# A nanobody against a Marinobacter Tdi1 domain protein

The starting design is a nanobody (VHH) that meets its target, a T6SS immunity protein Tdi1 domain-containing protein from Marinobacter, with all three CDR loops. Every structure and binding effect here is computed, and none is measured.

Target: MRFEEKYKLTDQPEPSEAAFAKFAKDSRWKELVAGVYDSGIFTLCDTSFDNSSLASWDWLIGKETILIGYLAWGDFIYISIEQREIFLVIVQEGGKVSLGDNLESVFDYNLAAERFYSKMMLPDKFKRIQAHLGALSYGQCFIHSPWPMLGNPERDENYRKGNFTEYVDLVGQSWPQLRS

Starting nanobody: QVQLVESGGGVVQPGRSLRLSCAASGSTDLINTMGWYRQAPGKQRELVASIGSSGRNTNYADSVKGRFTISRDNSKNTMYLQMNSLKPEDTAVYYCYAKQAELPRGTLPGTEDYWGQGTQVTVSS

Co-folded model of the target and the binder:
Amino acid sequence: MRFEEKYKLTDQPEPSEAAFAKFAKDSRWKELVAGVYDSGIFTLCDTSFDNSSLASWDWLIGKETILIGYLAWGDFIYISIEQREIFLVIVQEGGKVSLGDNLESVFDYNLAAERFYSKMMLPDKFKRIQAHLGALSYGQCFIHSPWPMLGNPERDENYRKGNFTEYVDLVGQSWPQLRS
Amino acid sequence: QVQLVESGGGVVQPGRSLRLSCAASGSTDLINTMGWYRQAPGKQRELVASIGSSGRNTNYADSVKGRFTISRDNSKNTMYLQMNSLKPEDTAVYYCYAKQAELPRGTLPGTEDYWGQGTQVTVSS
């Protein structure tokens, strides 16, 4: 199941553009619109997203990266140019999962697969939190305060909407200090 | 779970070709690496070839470079090993393997390794 068959565009930045404008000559990517899908369960980034917002993660992801998109929880997907590989960063765990070396497989199958949807997107939790807080806009994610990485239990009532890039920048700065 | 089924093994004369297939079924998302190992009688299992999810990141044992070609068709969840110019020393049981990314919360990422039951390749006159 392709990404665009499972997830429906619900909001987008202006002006609208293809998510992978750098790859827009490839027919696979021409129709994939940057924006918010299913009220923010996933956000697909355009090329205007400033990669400097990931600089605080250099210790985990390196410097030569392309941000692809992010989950409602601020976990983000990037391409490592040096490794020629796609990764998911789980921000509150300070680790990453390889999604393989084929961006087409990520969007043609993996993001819509039952395992990824149930284990990473967390749709039942997303529906509960969205019912309380409303849909996410482009550039937003749901942020648990206080942070689970500091030993705090996750509770639905502790979520708020917040700015994705500010959140992940702060979390990325914090991990090296916690692990020292 | 992932199930792997090999086919295409057999007995051939030196210098001939065989094509092995490995079909994956079950929960086949994030099979980031597939490959072939082989084990000859009295020897340890050795890597023959591996391939990434793109089909472009390939690796070959020195003993098979230029003779064997690994490929992958993600639309069929099937991997192939084209074995040309077969030699008696290629005689072994050939095992398909696959590495699937784990999707843990609360632990660092790892992989699940899956193996086929093996297919015999015999090269003799």

Numbering runs sequentially along each chain, without an antibody scheme. CDR1 lies against target L99, N110 and R115, CDR2 hydrogen-bonds around target D101, and CDR3 reaches across target R115 to M120. Mutations are always in the binder, and each variant is compared with its parent, the best design so far.

## Around target R115

Binder D29 forms a salt bridge with target R115 and rests against Y109 and A113. Would you expect D29L to destabilise the complex?

Result: Yes, severely, in the prediction. No reliable pose emerges, probably because leucine offers the arginine neither charge nor hydrogen bonds.

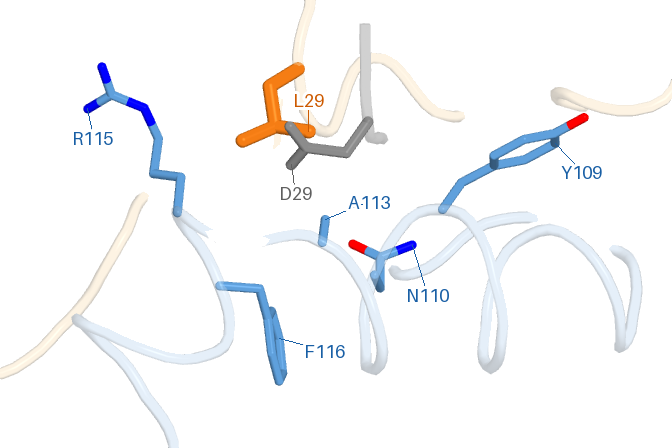
D29L beside target Y109, A113 and R115, with the old side chain gray, the new one orange and the target blue. Throughout, dashed lines are the polar contacts of just the one model drawn; the text follows the consensus of the predictions, so the two can differ.

Binder Q100 leans on target R115, and L103 on R115, F116, K119 and M120. Does Q100L+L103E lose affinity?

Result: Yes, predicted affinity falls steeply, and the binder finds no convincing placement. A charge may suit the greasy F116 and M120 poorly, but either mutation could be responsible.

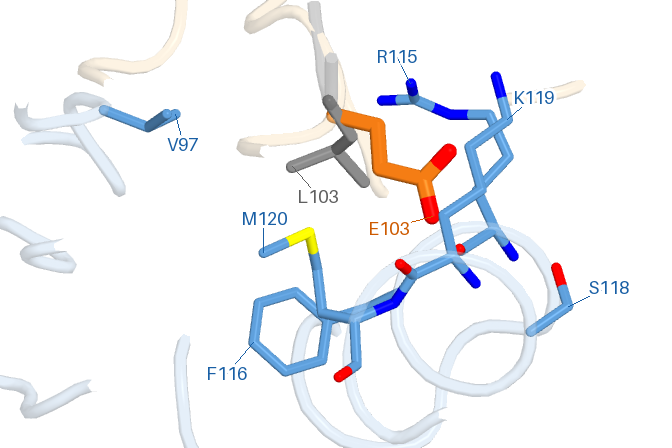
L103E laid onto the parent's pose, near target R115, F116, K119 and M120.

## Target L99 to N110

Binder L30 touches target L99 and N110, hydrogen-bonding to N110 through its backbone, while G52 grazes D101. True or false: L30V+G52T would favor binding.

Result: True, by prediction, and this becomes the parent. V30 keeps leucine's contacts, T52 hydrogen-bonds to D101, and binder S27 now meets R115. The added bond is a plausible explanation, though neither mutation is tested alone.

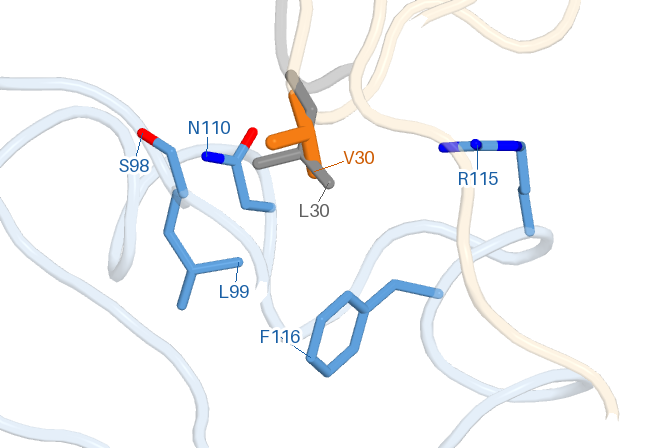
L30V near target L99, N110 and F116.

Binder S53 hydrogen-bonds to target D101 and, through its backbone, to N102. Would you expect S53K to destabilise the complex?

Result: Yes, the model suggests a large loss and gives no dependable pose. Despite the nearby acid, lysine may be too long for this close approach.

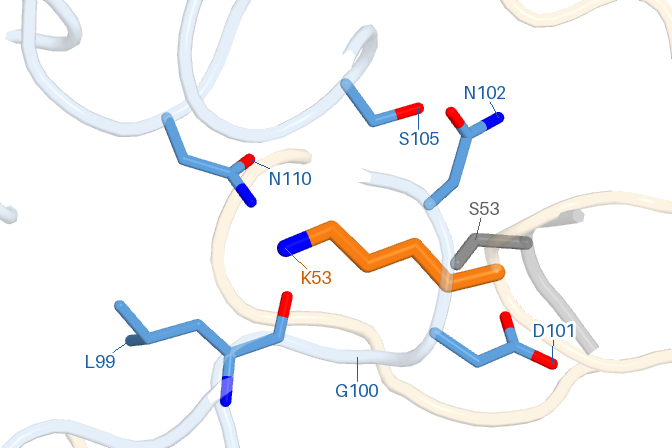
S53K laid onto the parent's pose, near target D101, N102 and S105.

Binder N32 hydrogen-bonds to target S98 and G100. R56 bonds to the backbone of target R84 and D101, close to R84's like charge. Does N32I+R56S lose affinity?

Result: Yes, a great deal is predicted to go. I32 merely rests on S98 and G100, S56 hardly reaches D101, the pose shifts, and binder N74 loses its bond to S105. Stripping hydrogen bonds from both positions likely hurts.

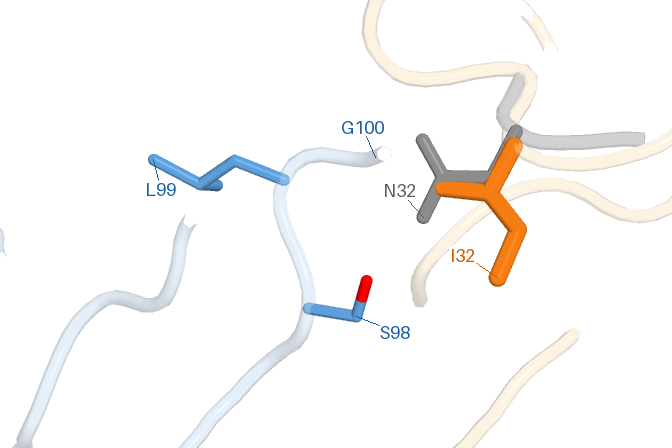
N32I against target S98, L99 and G100.

Binder V30 sits against target L99 and N110. True or false: V30F would favor binding.

Result: True, as modelled, and F30 is carried forward. It keeps those contacts and also reaches target F116. The fuller hydrophobic packing seems to outweigh losing the bond from binder N74 to S105.

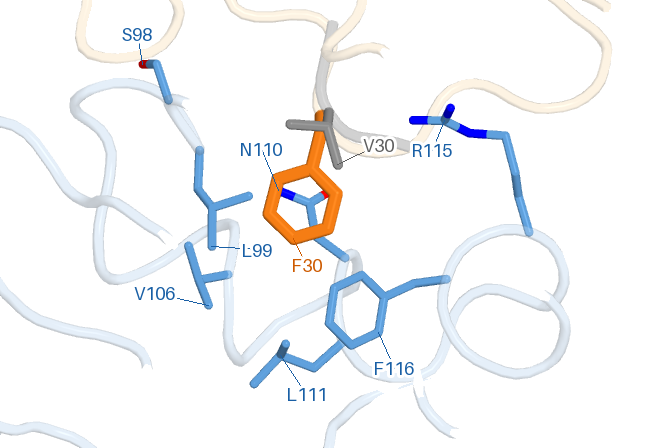
V30F among target L99, N110 and F116.

## CDR3 and the neighboring loops

The backbone of binder A101 bonds to target R115, and P104 lies on I90, V97 and M120. Would you expect A101D+P104F to destabilise the complex?

Result: Yes, the computed loss is large. D101 in the binder keeps the backbone bond, but F104 only brushes V97 and M120. Binder R105 gains a salt bridge to D75, while D29 and N32 lose contacts. The ring may fit badly, though the two effects cannot be separated.

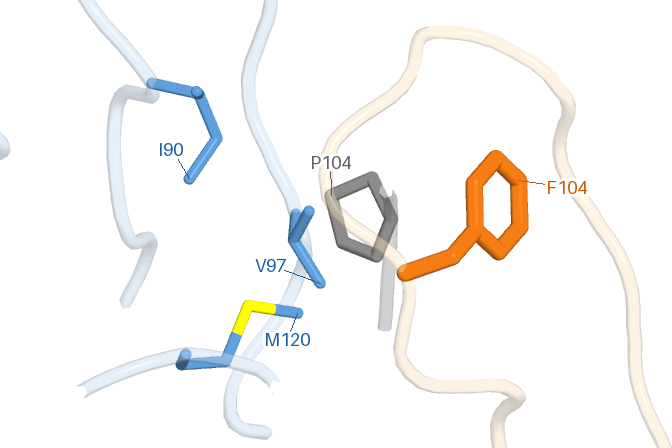
P104F near target I90, V97 and M120.

In CDR2, binder S53 holds target N102 through a backbone hydrogen bond. Does S53H lose affinity?

Result: Yes, predicted affinity drops sharply. H53 bonds to S105 and touches Y109, but the N102 bond disappears and binder N32 leaves G100. As with lysine, extra bulk probably disturbs the fit.

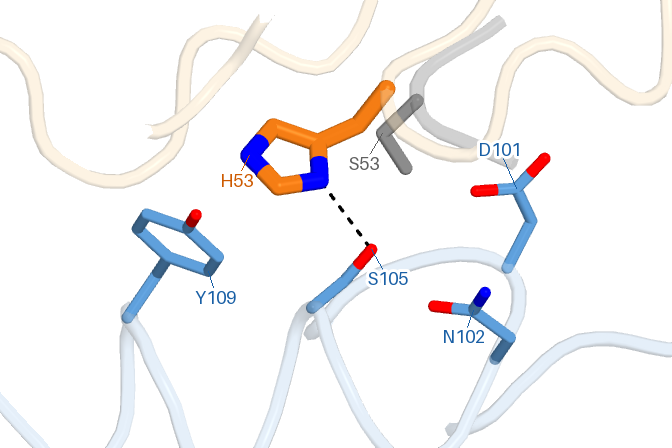
H53 of the S53H variant near target D101, N102, S105 and Y109.

Binder L108 only skims target E93 and G95. True or false: L108H would favor binding.

Result: False; predicted binding is about the same, and the parent stays. H108 makes no lasting contact, suggesting that this position contributes little.

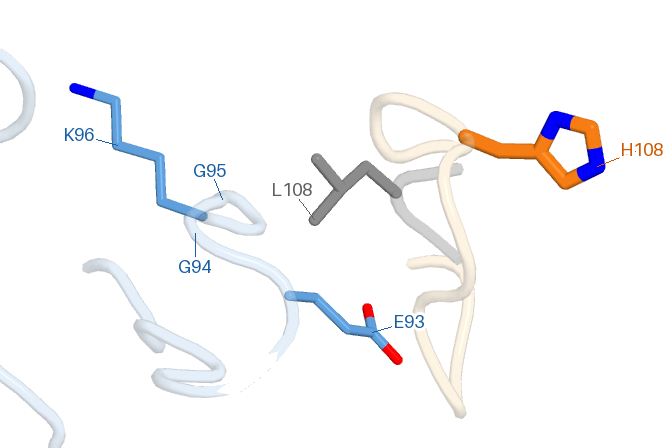
L108H near target E93 and G95.

Binder N32 bonds to the backbone of target S98 and G100, while P109 grazes V97. Would you expect N32S+P109I to destabilise the complex?

Result: Yes, it is predicted to be far less stable. I109 covers G95, K96 and V97, but S32 barely reaches G100. Both variants that replace N32 lose its bonds and fare badly, which points to that residue, although each carries another mutation.

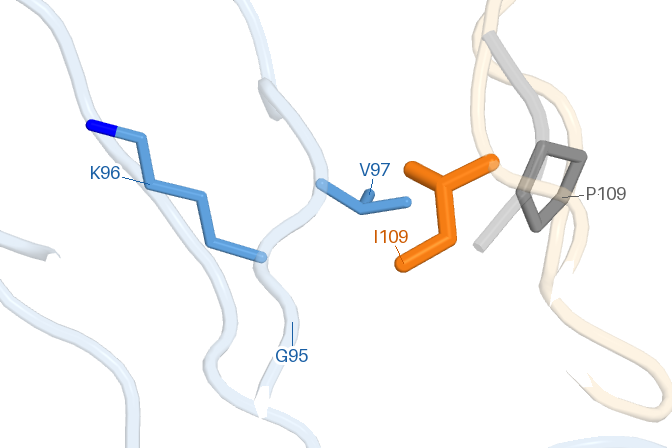
P109I beside target G95, K96 and V97.

Binder P104 rests on target I90, V97 and M120. Does P104E lose affinity?

Result: No, it gains predicted affinity and becomes the parent. E104 trades those contacts for a salt bridge with K119. Binder R105 now pairs with D75 and bonds to the backbone of K119 and M120. Charge pairing, which phenylalanine could not offer, likely explains the gain.

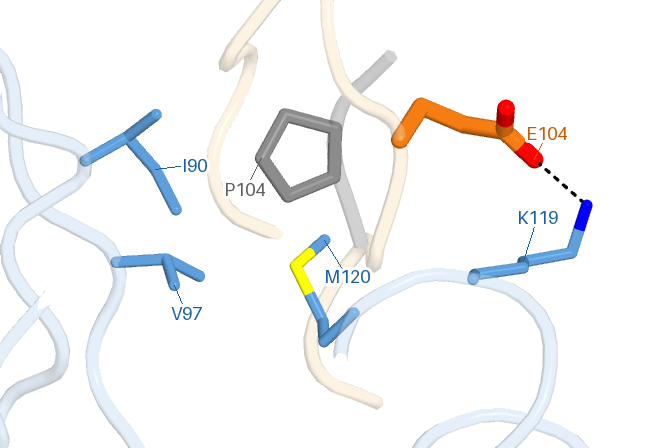
P104E near target V97, K119 and M120.

## The CDR1 contacts and their surroundings

Binder F30 nestles against target L99, N110 and F116, while L108 brushes E93. True or false: F30Y+L108H would favor binding.

Result: False; it is predicted to disfavor binding strongly. Y30 keeps the packing, but the bond from its backbone to N110 gives way to one with N110's backbone, and binder D29 loses N110. H108 makes no stable contact. Since L108H was neutral earlier, the tyrosine hydroxyl is the likelier problem.

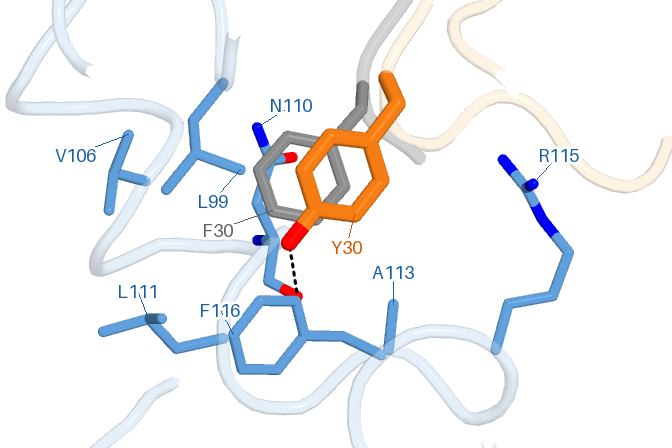
F30Y among target L99, N110 and F116.

Binder D29 pairs with target R115 and touches Y109, N110 and A113, while the backbone of S53 bonds to D101 and N102. Would you expect D29F+S53G to destabilise the complex?

Result: Yes, heavily, according to the model, which settles on no trustworthy pose. Losing the salt bridge could suffice, and glycine may also loosen CDR2.

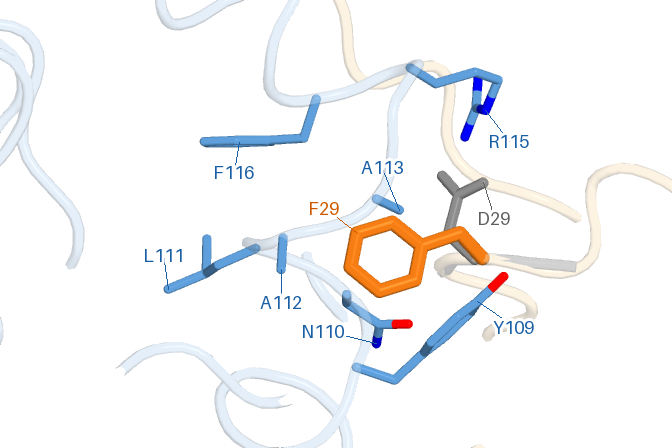
D29F laid onto the parent's pose, near target Y109, N110, A113 and R115.

Consider binder D29 alone, with the same salt bridge and packing. Does D29W lose affinity?

Result: Yes, the predicted loss is large. W29 lies on A113 and R115, and binder E104 picks up a salt bridge to R115, but Q100, A101 and L103 all lose that arginine. D29 may therefore help hold R115 in place for CDR3.

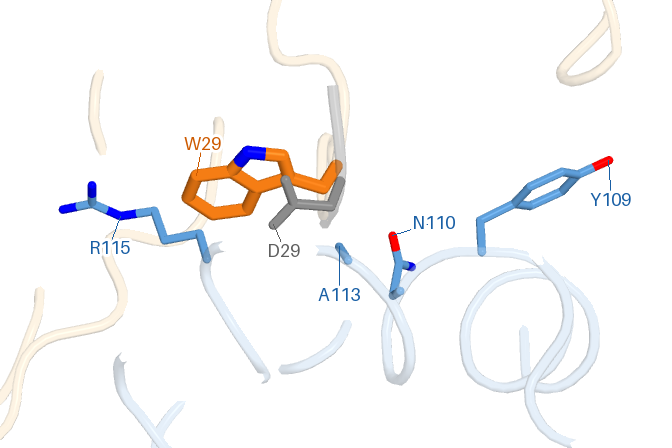
D29W near target Y109, A113 and R115.

Binder R56 bonds to the backbone of target R84 and D101, near R84's positive charge. True or false: R56I would favor binding.

Result: False; computed binding hardly changes, and R56 stays. I56 has no steady contact, so relief from repulsion may offset the lost bonds. This further implicates N32I in the earlier N32I+R56S loss.

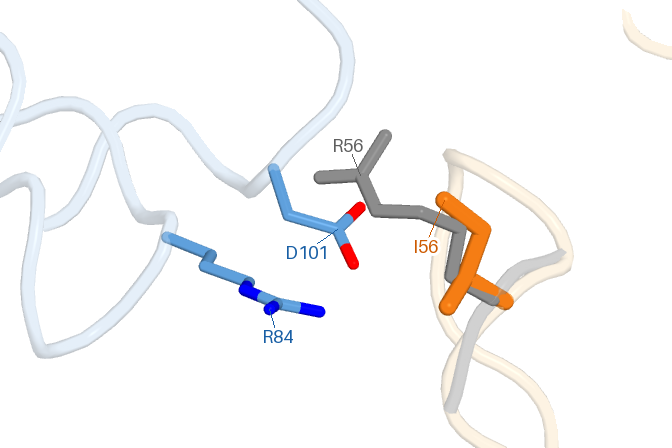
R56I near target R84 and D101.

Binder D29 offers its carboxylate to target R115 while touching Y109, N110 and A113. Would you expect D29S to destabilise the complex?

Result: Yes, it is likely destabilised, though less than with the hydrophobic replacements. S29 touches Y109 and hydrogen-bonds to R115, apparently a partial substitute for the salt bridge.

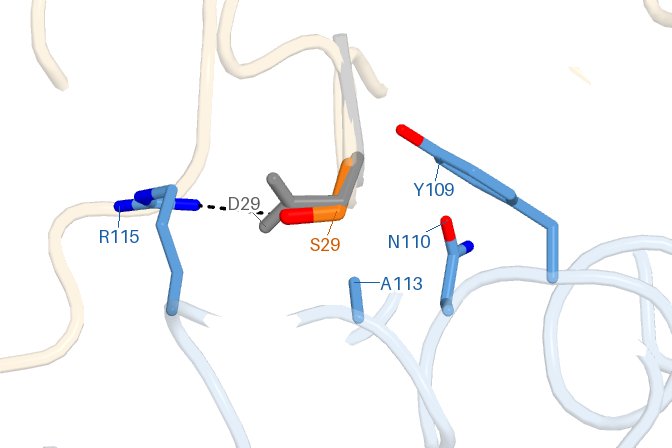
D29S beside target Y109 and R115.

Binder F30 contacts target L99, N110 and F116, with a backbone bond to N110. Does F30I lose affinity?

Result: Yes, predicted affinity falls a long way. I30 retains only its packing on N110, while binder D29 loses N110 and N57 loses its bond to D101. Isoleucine seems to fill the site poorly, though the contacts do not explain why the similar valine could reach L99.

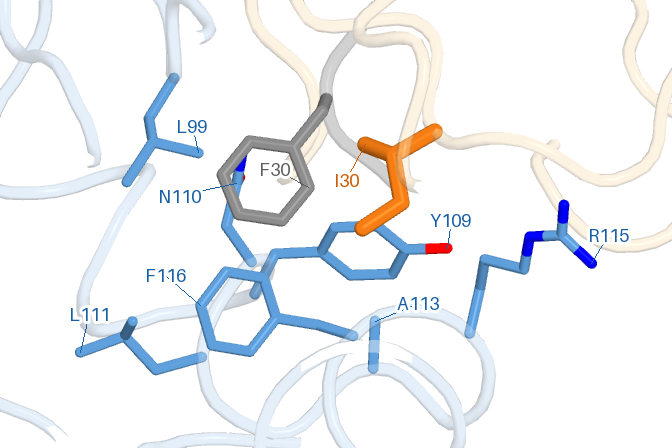
F30I among target L99, N110 and F116.

## The whole interface

The best design carries L30F+G52T+P104E. It is predicted to bind far better than the start, with a confidently modelled interface.

Final nanobody: QVQLVESGGGVVQPGRSLRLSCAASGSTDFINTMGWYRQAPGKQRELVASITSSGRNTNYADSVKGRFTISRDNSKNTMYLQMNSLKPEDTAVYYCYAKQAELERGTLPGTEDYWGQGTQVTVSS

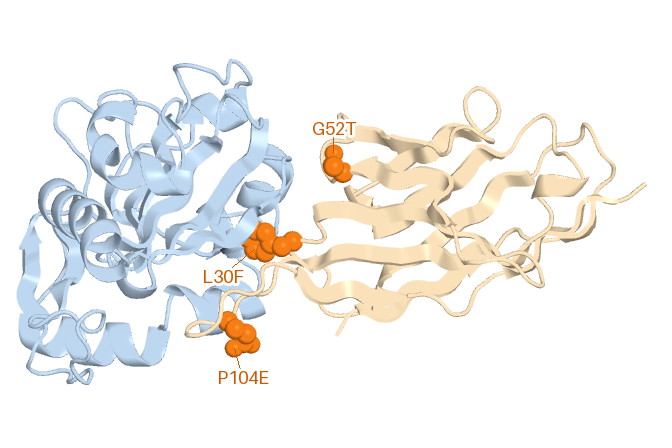
The final complex, with the target pale blue, the binder pale orange and the side chains that differ from the start as orange spheres.

The predictions favor aspartate at binder position 29, paired with target R115, and phenylalanine at 30, against L99, N110 and F116. They appear to favor asparagine at 32 for the target backbone at S98 and G100. Around target D101, the preferred design has compact polar residues: T52, S53, S54 and N57. In CDR3 it keeps hydrophobic L103 on F116 and M120, with glutamate at 104 for K119 and arginine at 105 for D75.

Positions 56 and 108 tolerate the single substitutions tried. The predictions argue against hydrophobic side chains at 29, bulky ones at 53, and isoleucine or probably tyrosine at 30. They also caution against giving up established hydrogen bonds for extra packing elsewhere.